# Changing a nanobody against Prochlorococcus DUF170

Our starting design is a 126-residue nanobody that lays its CDR3 loop along a strand of the target, DUF170 from Prochlorococcus. All the structures are models of the complex, and every binding outcome is a prediction drawn from them.

Target: MKIIVNGKEKNIEIGNEKALLSSALKLLGYKPKTIVVEVNDLIINSNKWDNQILKEGDKLEIVSIVGGG

Starting design: QVQLVESGGGLVQAGGSLRLSCAASGRTSSILFVGWFRQAQGKEREFVATILWSDSRPYYTNSVKGRFTISRDDATNTVYLQMNSLKPEDTAIYYCAAILRGDPHPNLGEDGYKYWGQGTQVTVSS

Predicted structure:
Amino acid sequence: MKIIVNGKEKNIEIGNEKALLSSALKLLGYKPKTIVVEVNDLIINSNKWDNQILKEGDKLEIVSIVGGG
Amino acid sequence: QVQLVESGGGLVQAGGSLRLSCAASGRTSSILFVGWFRQAQGKEREFVATILWSDSRPYYTNSVKGRFTISRDDATNTVYLQMNSLKPEDTAIYYCAAILRGDPHPNLGEDGYKYWGQGTQVTVSS
Repeated sequence: MKIIVNGKEKNIEIGNEKALLSSALKLLGYKPKTIVVEVNDLIINSNKWDNQILKEGDKLEIVSIVGGG
Repeated sequence: QVQLVESGGGLVQAGGSLRLSCAASGRTSSILFVGWFRQAQGKEREFVATILWSDSRPYYTNSVKGRFTISRDDATNTVYLQMNSLKPEDTAIYYCAAILRGDPHPNLGEDGYKYWGQGTQVTVSS
């Protein structure tokens, strides 16, 4: 499926019928406790990531809490 | 594009208070974070506080927790930094900065903020 991550189109394959945000974040290589995530301009708290189902064309904004330096 | 204009700096005695303002204009709907950095003379610029634009969730550096409060007014696209119990160590130029959506590698460190104001001087006398 195609989603937009930080302004860039990404093609991800989850491998089943449910495209969970938690699965997408793992495939994209993000560590859960190091990021803030918006889906379509809405903050999704980490305790909801296993319940958030992604759709084709969803826009993810993923920001590292641990700053580069 | 976003423009940021700081105001509210000045001279204050130790133990006093100031409120800084950061007025955002331009493509403000693209804002993800607005925050404050400060630079004392001869020192590196350091993170002070930031606020997540969508739900006003604040983040602070440890040295200002309990003394500083960041807030926003979405009607005026303005971010405030209320600074209480000021110390001489808080003397610095304070910069407002923003992270916008669509940055391929956004982060809360200084290098993640792509838009900057000109700065406002805060001087705390003993």

We number sequentially along each chain, without an antibody numbering scheme. The binder's Pro106 and Leu108 make backbone hydrogen bonds with target Ser64, while its Leu32 and Phe33 cover target Val63. Nearby, the binder's Arg101 and Ser54 meet an acidic patch around target Glu38. Changes always name binder residues, and each design is compared with the best so far, our baseline.

## P104L/D111N

In CDR3, Pro104 grazes target Asn6 and Lys8, and Asp111 grazes target Gly68. Applied to this binder, P104L/D111N is predicted to be detrimental to binding. No reliable pose emerges. Losing proline's stiffness may matter, but we can't separate the changes.

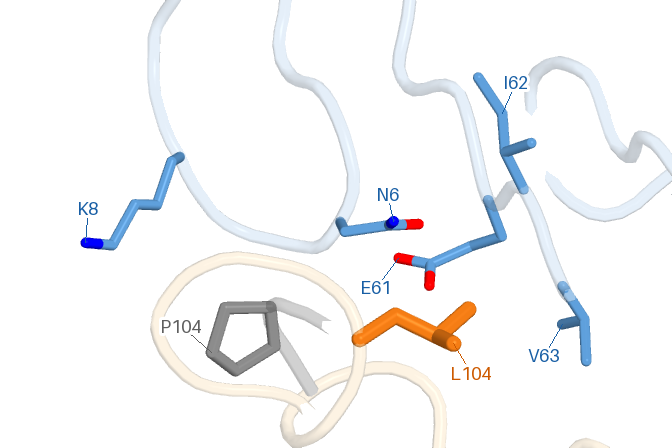
P104L overlaid on the earlier pose near target Asn6 and Lys8, with the old side chain gray, the new orange and target residues blue. These views use one predicted model apiece and draw its polar contacts as dashes; the text follows the consensus of the predictions, so the two can differ.

## D55E/G109L

Asp55 in CDR2 brushes target Ile43, and Gly109 in CDR3 brushes target Gly67 and Gly68. The modeled D55E/G109L complex binds less tightly than the baseline. Its placement is uncertain; perhaps leucine crowds a turn that suits glycine.

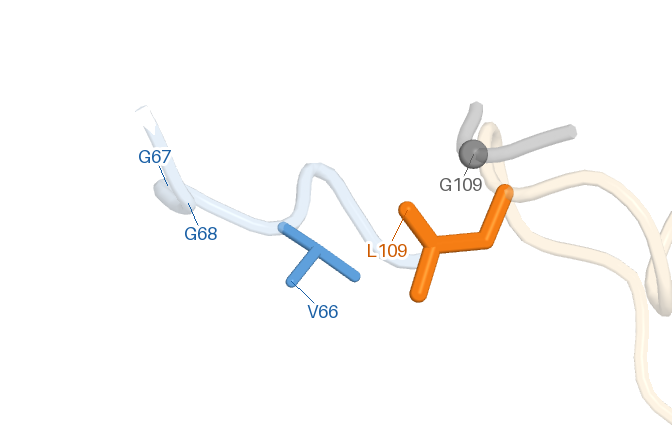
G109L beside target Val66, Gly67 and Gly68.

## L108Q/G109W

Leu108 rests on target Val63 and Ile65, next door to Gly109. With L108Q/G109W applied, binding is presumably reduced, and the model settles on no clear pose. Glutamine is a polar partner for those greasy residues, and tryptophan may be too bulky here.

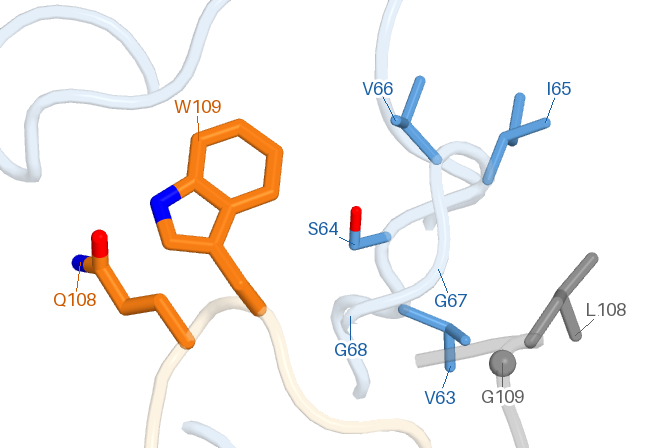
L108Q/G109W overlaid on the earlier pose, along target Val63 through Gly68.

## S54F/Y59K

In CDR2, Ser54 hydrogen-bonds to target Glu38, and Tyr59 just reaches target Val36. Adding S54F/Y59K should make predicted binding much weaker. We get no dependable pose, but phenylalanine has no hydroxyl to offer the carboxylate, which is one plausible cost.

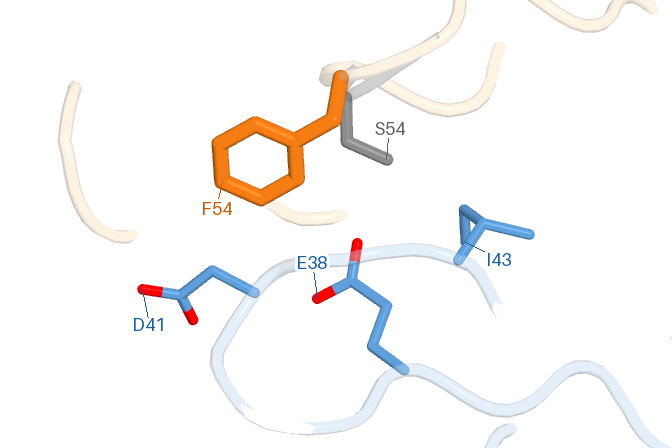
S54F overlaid on the earlier pose, near target Glu38, Asp41 and Ile43.

## N107D/L108Y

Asn107 lies against target Ser64 and Gly67, with Leu108 alongside on target Val63 and Ile65. N107D/L108Y is predicted to hurt binding. The pose is unresolved; a new charge or a larger ring might disturb the close backbone pairing.

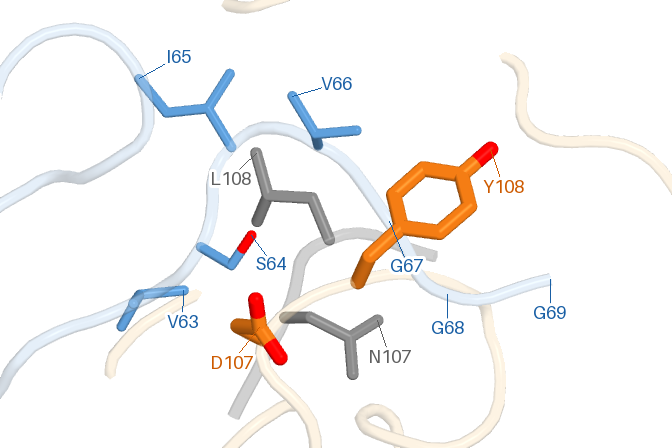
N107D/L108Y overlaid on the earlier pose, along target Val63 through Gly69.

## R57F/G102S

Arg57 in CDR2 hydrogen-bonds to target Asn45, and the backbone of Gly102 in CDR3 bonds to target Glu61. The R57F/G102S complex is computed to bind far less tightly, with no trustworthy pose. Glycine allows backbone angles that other residues resist, so serine may strain this loop.

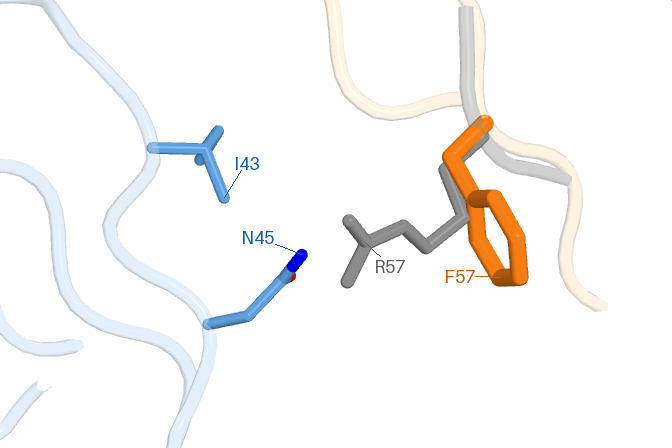
R57F overlaid on the earlier pose, near target Ile43 and Asn45.

## R57V/D111N

Again we change Arg57, the partner of target Asn45, now with Asp111 at the rim by target Gly68. With R57V/D111N, predicted binding is enhanced, and this becomes our baseline.

Neither new residue holds a lasting target contact, and the binder's Asn107 leaves target Gly67, so contacts don't explain the gain. Shedding a negative charge might help against an acidic face. We can also infer that the bond to Asn45 is dispensable.

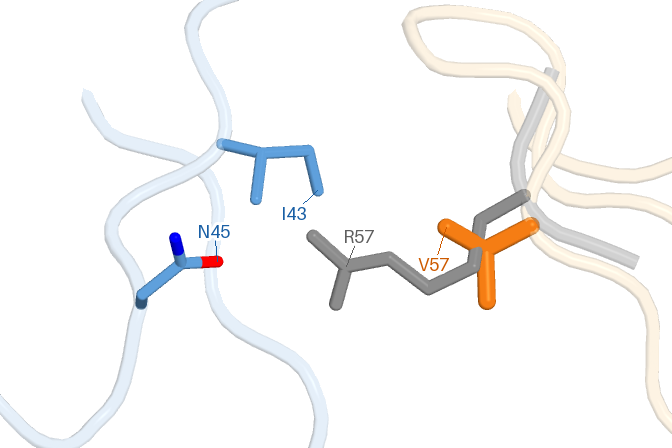
R57V near target Ile43 and Asn45.

## G102T/D103N

Gly102 bonds through its backbone to target Glu61, and Asp103 skims target Asn6. Adding G102T/D103N is expected to make binding much weaker. No convincing pose appears, and suspicion again falls on replacing glycine, here with a branched side chain.

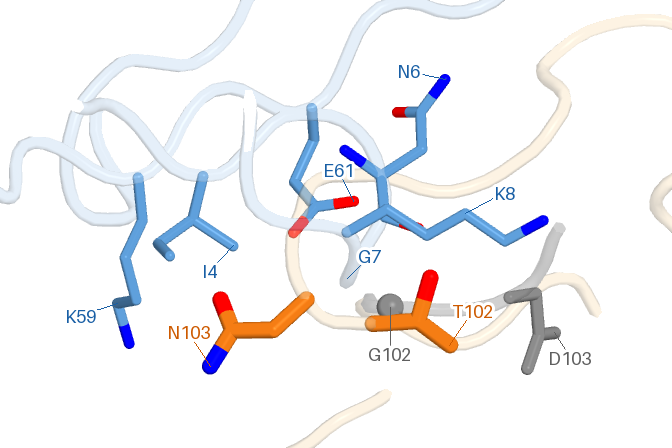
G102T/D103N overlaid on the earlier pose, near target Asn6, Lys59 and Glu61.

## R101K/G102Y

Arg101 forms salt bridges with target Glu38 and Asp41 and, like Gly102, touches target Glu61. R101K/G102Y is predicted to be highly detrimental, leaving the pose undetermined. Lysine keeps the charge but lacks arginine's broad hydrogen-bonding head. Still, losing the glycine could be enough by itself.

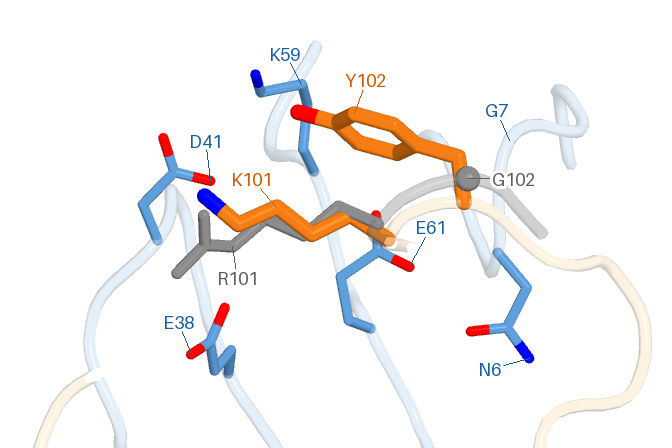
R101K/G102Y overlaid on the earlier pose, near target Glu38, Asp41 and Glu61.

## S54W/L108N

Ser54 bonds to target Glu38, while Leu108 pairs with the target's Ser64 backbone and touches its Ile65. The modeled S54W/L108N complex binds far less tightly than the baseline. Lacking a firm pose, we can only suggest that tryptophan crowds the acid and asparagine gives up hydrophobic contact.

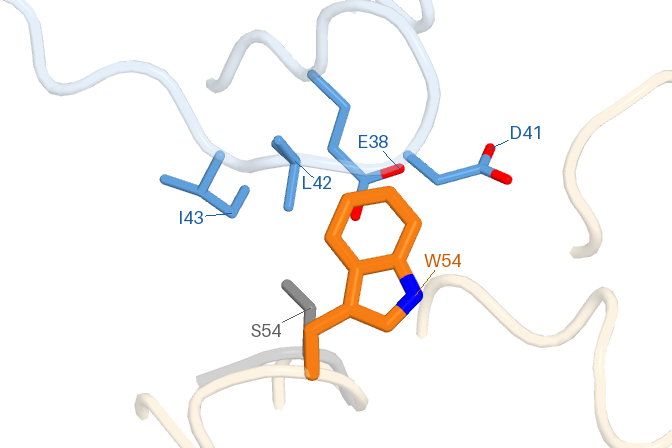
S54W overlaid on the earlier pose, near target Glu38, Asp41 and Ile43.

## S54Y/R101I

Ser54 and Arg101 share target Glu38, and the arginine also reaches target Asp41. With S54Y/R101I, predicted binding is sharply reduced, and no stable placement is found. Isoleucine can't make salt bridges, and tyrosine's hydroxyl probably sits too far out to stand in for serine's.

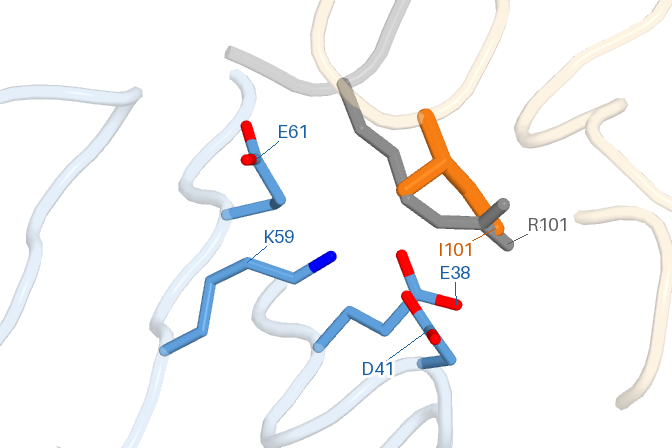
R101I near target Glu38, Asp41, Lys59 and Glu61.

## V57R/P104D

In our present baseline, neither Val57 nor Pro104 keeps a steady hold on the target. Adding V57R/P104D should make predicted binding much tighter, so we carry both forward.

Arg57 regains its hydrogen bond to target Asn45, and Asp104 forms a salt bridge with target Lys8. Each now offers a complementary polar group, though we can't divide the credit. Notice that leucine, tried earlier at 104, had no charge to offer that lysine.

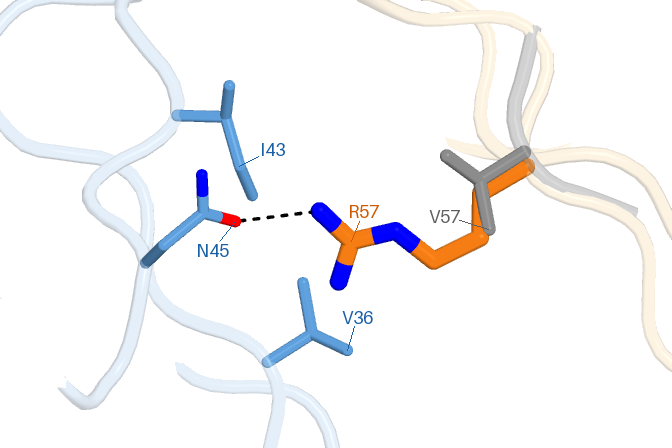
V57R near target Val36, Ile43 and Asn45.

## L32F/L52F

Leu32 in CDR1 sits against target Glu38 and Val63, and Leu52 in CDR2 against target Ile43. L32F/L52F is predicted to be detrimental to binding.

The rings actually touch more: Phe32 adds target Glu61, and Phe52 adds target Val36 and Val63. The binder's Arg57 and Tyr59 also pick up packing. But its Pro106 and Leu108 lose their backbone bonds to target Ser64, and its Asn107 slips off that residue. The extra bulk seems to prop CDR3 away from the strand.

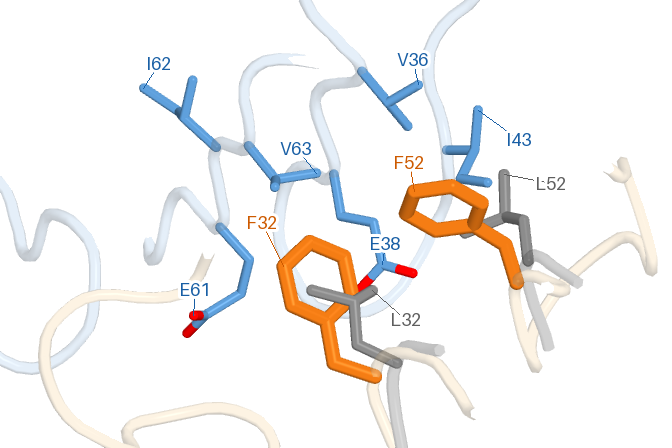
L32F/L52F among target Val36, Glu38, Ile43, Glu61 and Val63.

## V34M/Y113F

Val34 in CDR1 and Tyr113 in CDR3 have no persistent target contacts. The V34M/Y113F complex is computed to bind more tightly, and it becomes the baseline. Met34 and Phe113 stay off the interface too, so contacts offer no explanation. Better packing within the nanobody is one guess.

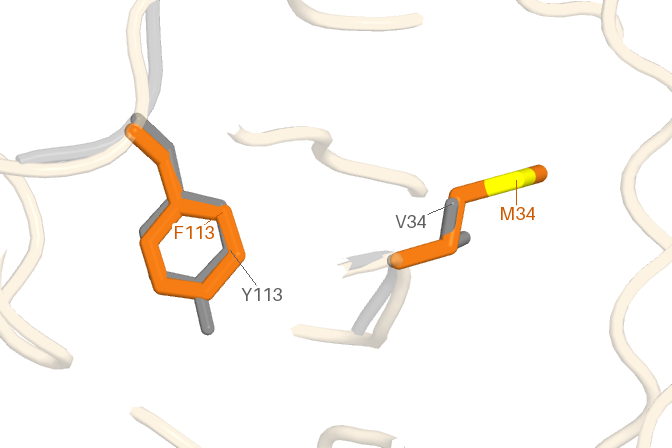
V34M/Y113F, with no target residue close enough to draw.

## S54D/Y59E

Ser54 still bonds to target Glu38, and Tyr59 now leans on target Ile65. With S54D/Y59E, binding is expected to drop steeply. Asp54 puts a negative charge beside Glu38, and Glu59 loses touch with the target. Repulsion and lost packing likely outweigh a new contact between the binder's Phe33 and target Val36.

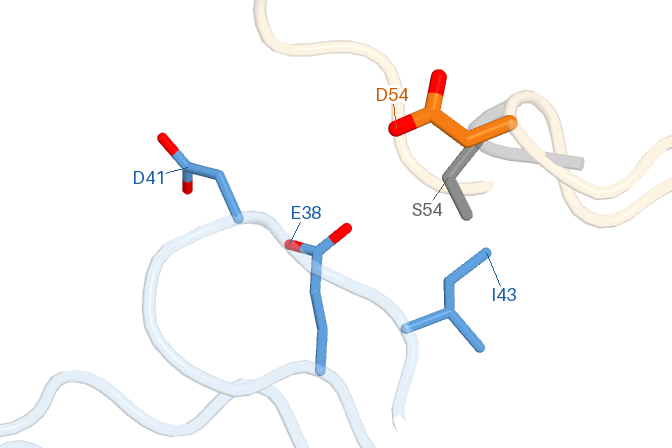
S54D near target Glu38, Asp41 and Ile43.

## R57H/G102T

Arg57 bonds to target Asn45, and the Gly102 backbone to target Glu61. Adding R57H/G102T should make predicted binding much weaker, and the pose is again unreliable. Since an earlier design tolerates valine at 57, the glycine replacement is the likelier cause.

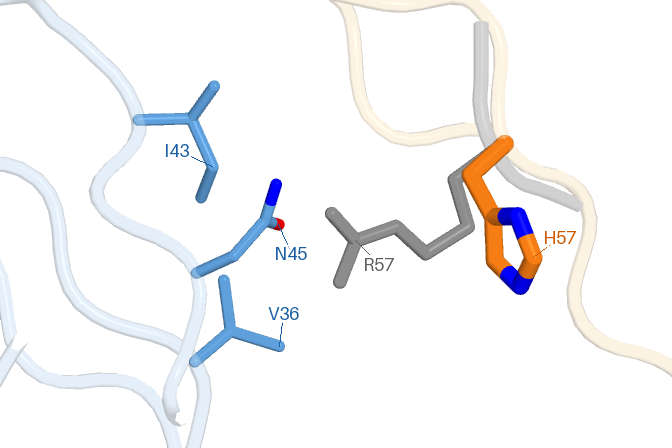
R57H overlaid on the earlier pose, near target Val36, Ile43 and Asn45.

## What this target wants

The best design carries V34M/P104D/D111N/Y113F, with Arg57 restored, and is predicted to bind far better than the start.

Final design: QVQLVESGGGLVQAGGSLRLSCAASGRTSSILFMGWFRQAQGKEREFVATILWSDSRPYYTNSVKGRFTISRDDATNTVYLQMNSLKPEDTAIYYCAAILRGDDHPNLGENGFKYWGQGTQVTVSS

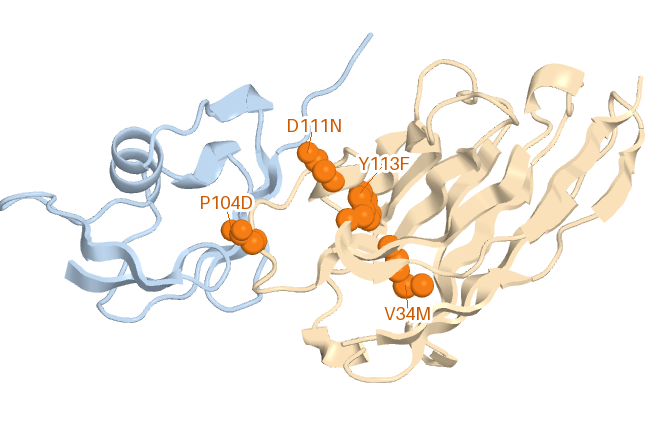
The whole final complex, target pale blue and binder pale orange, with side chains that differ from the start as orange spheres.

Its interface is confidently modeled and keeps the original core, adding a hydrogen bond from framework Asn62 to the target's Gly69 backbone. The salt bridge from Asp104 to target Lys8 no longer shows, so we should treat it as tentative.

Because the changes come in pairs, single-position lessons are inferences. At the target's acidic patch, the predictions favor a binder with arginine at 101 for Glu38 and Asp41, small polar serine at 54 for Glu38, and glycine at 102 for the backbone bond to Glu61. Arginine at 57 suits target Asn45 but appears optional.

Along the strand, they favor the binder's Pro106 and Leu108 paired with target Ser64, with glycine at 109. For the hydrophobic surface of target Val36, Ile43, Val63 and Ile65, they favor leucines at binder positions 32, 52 and 108, supported by Phe33 and Tyr59.

They argue against rings or acids at 54, any tested replacement of Gly102, and added bulk that buys side-chain contact at the price of the backbone pairing.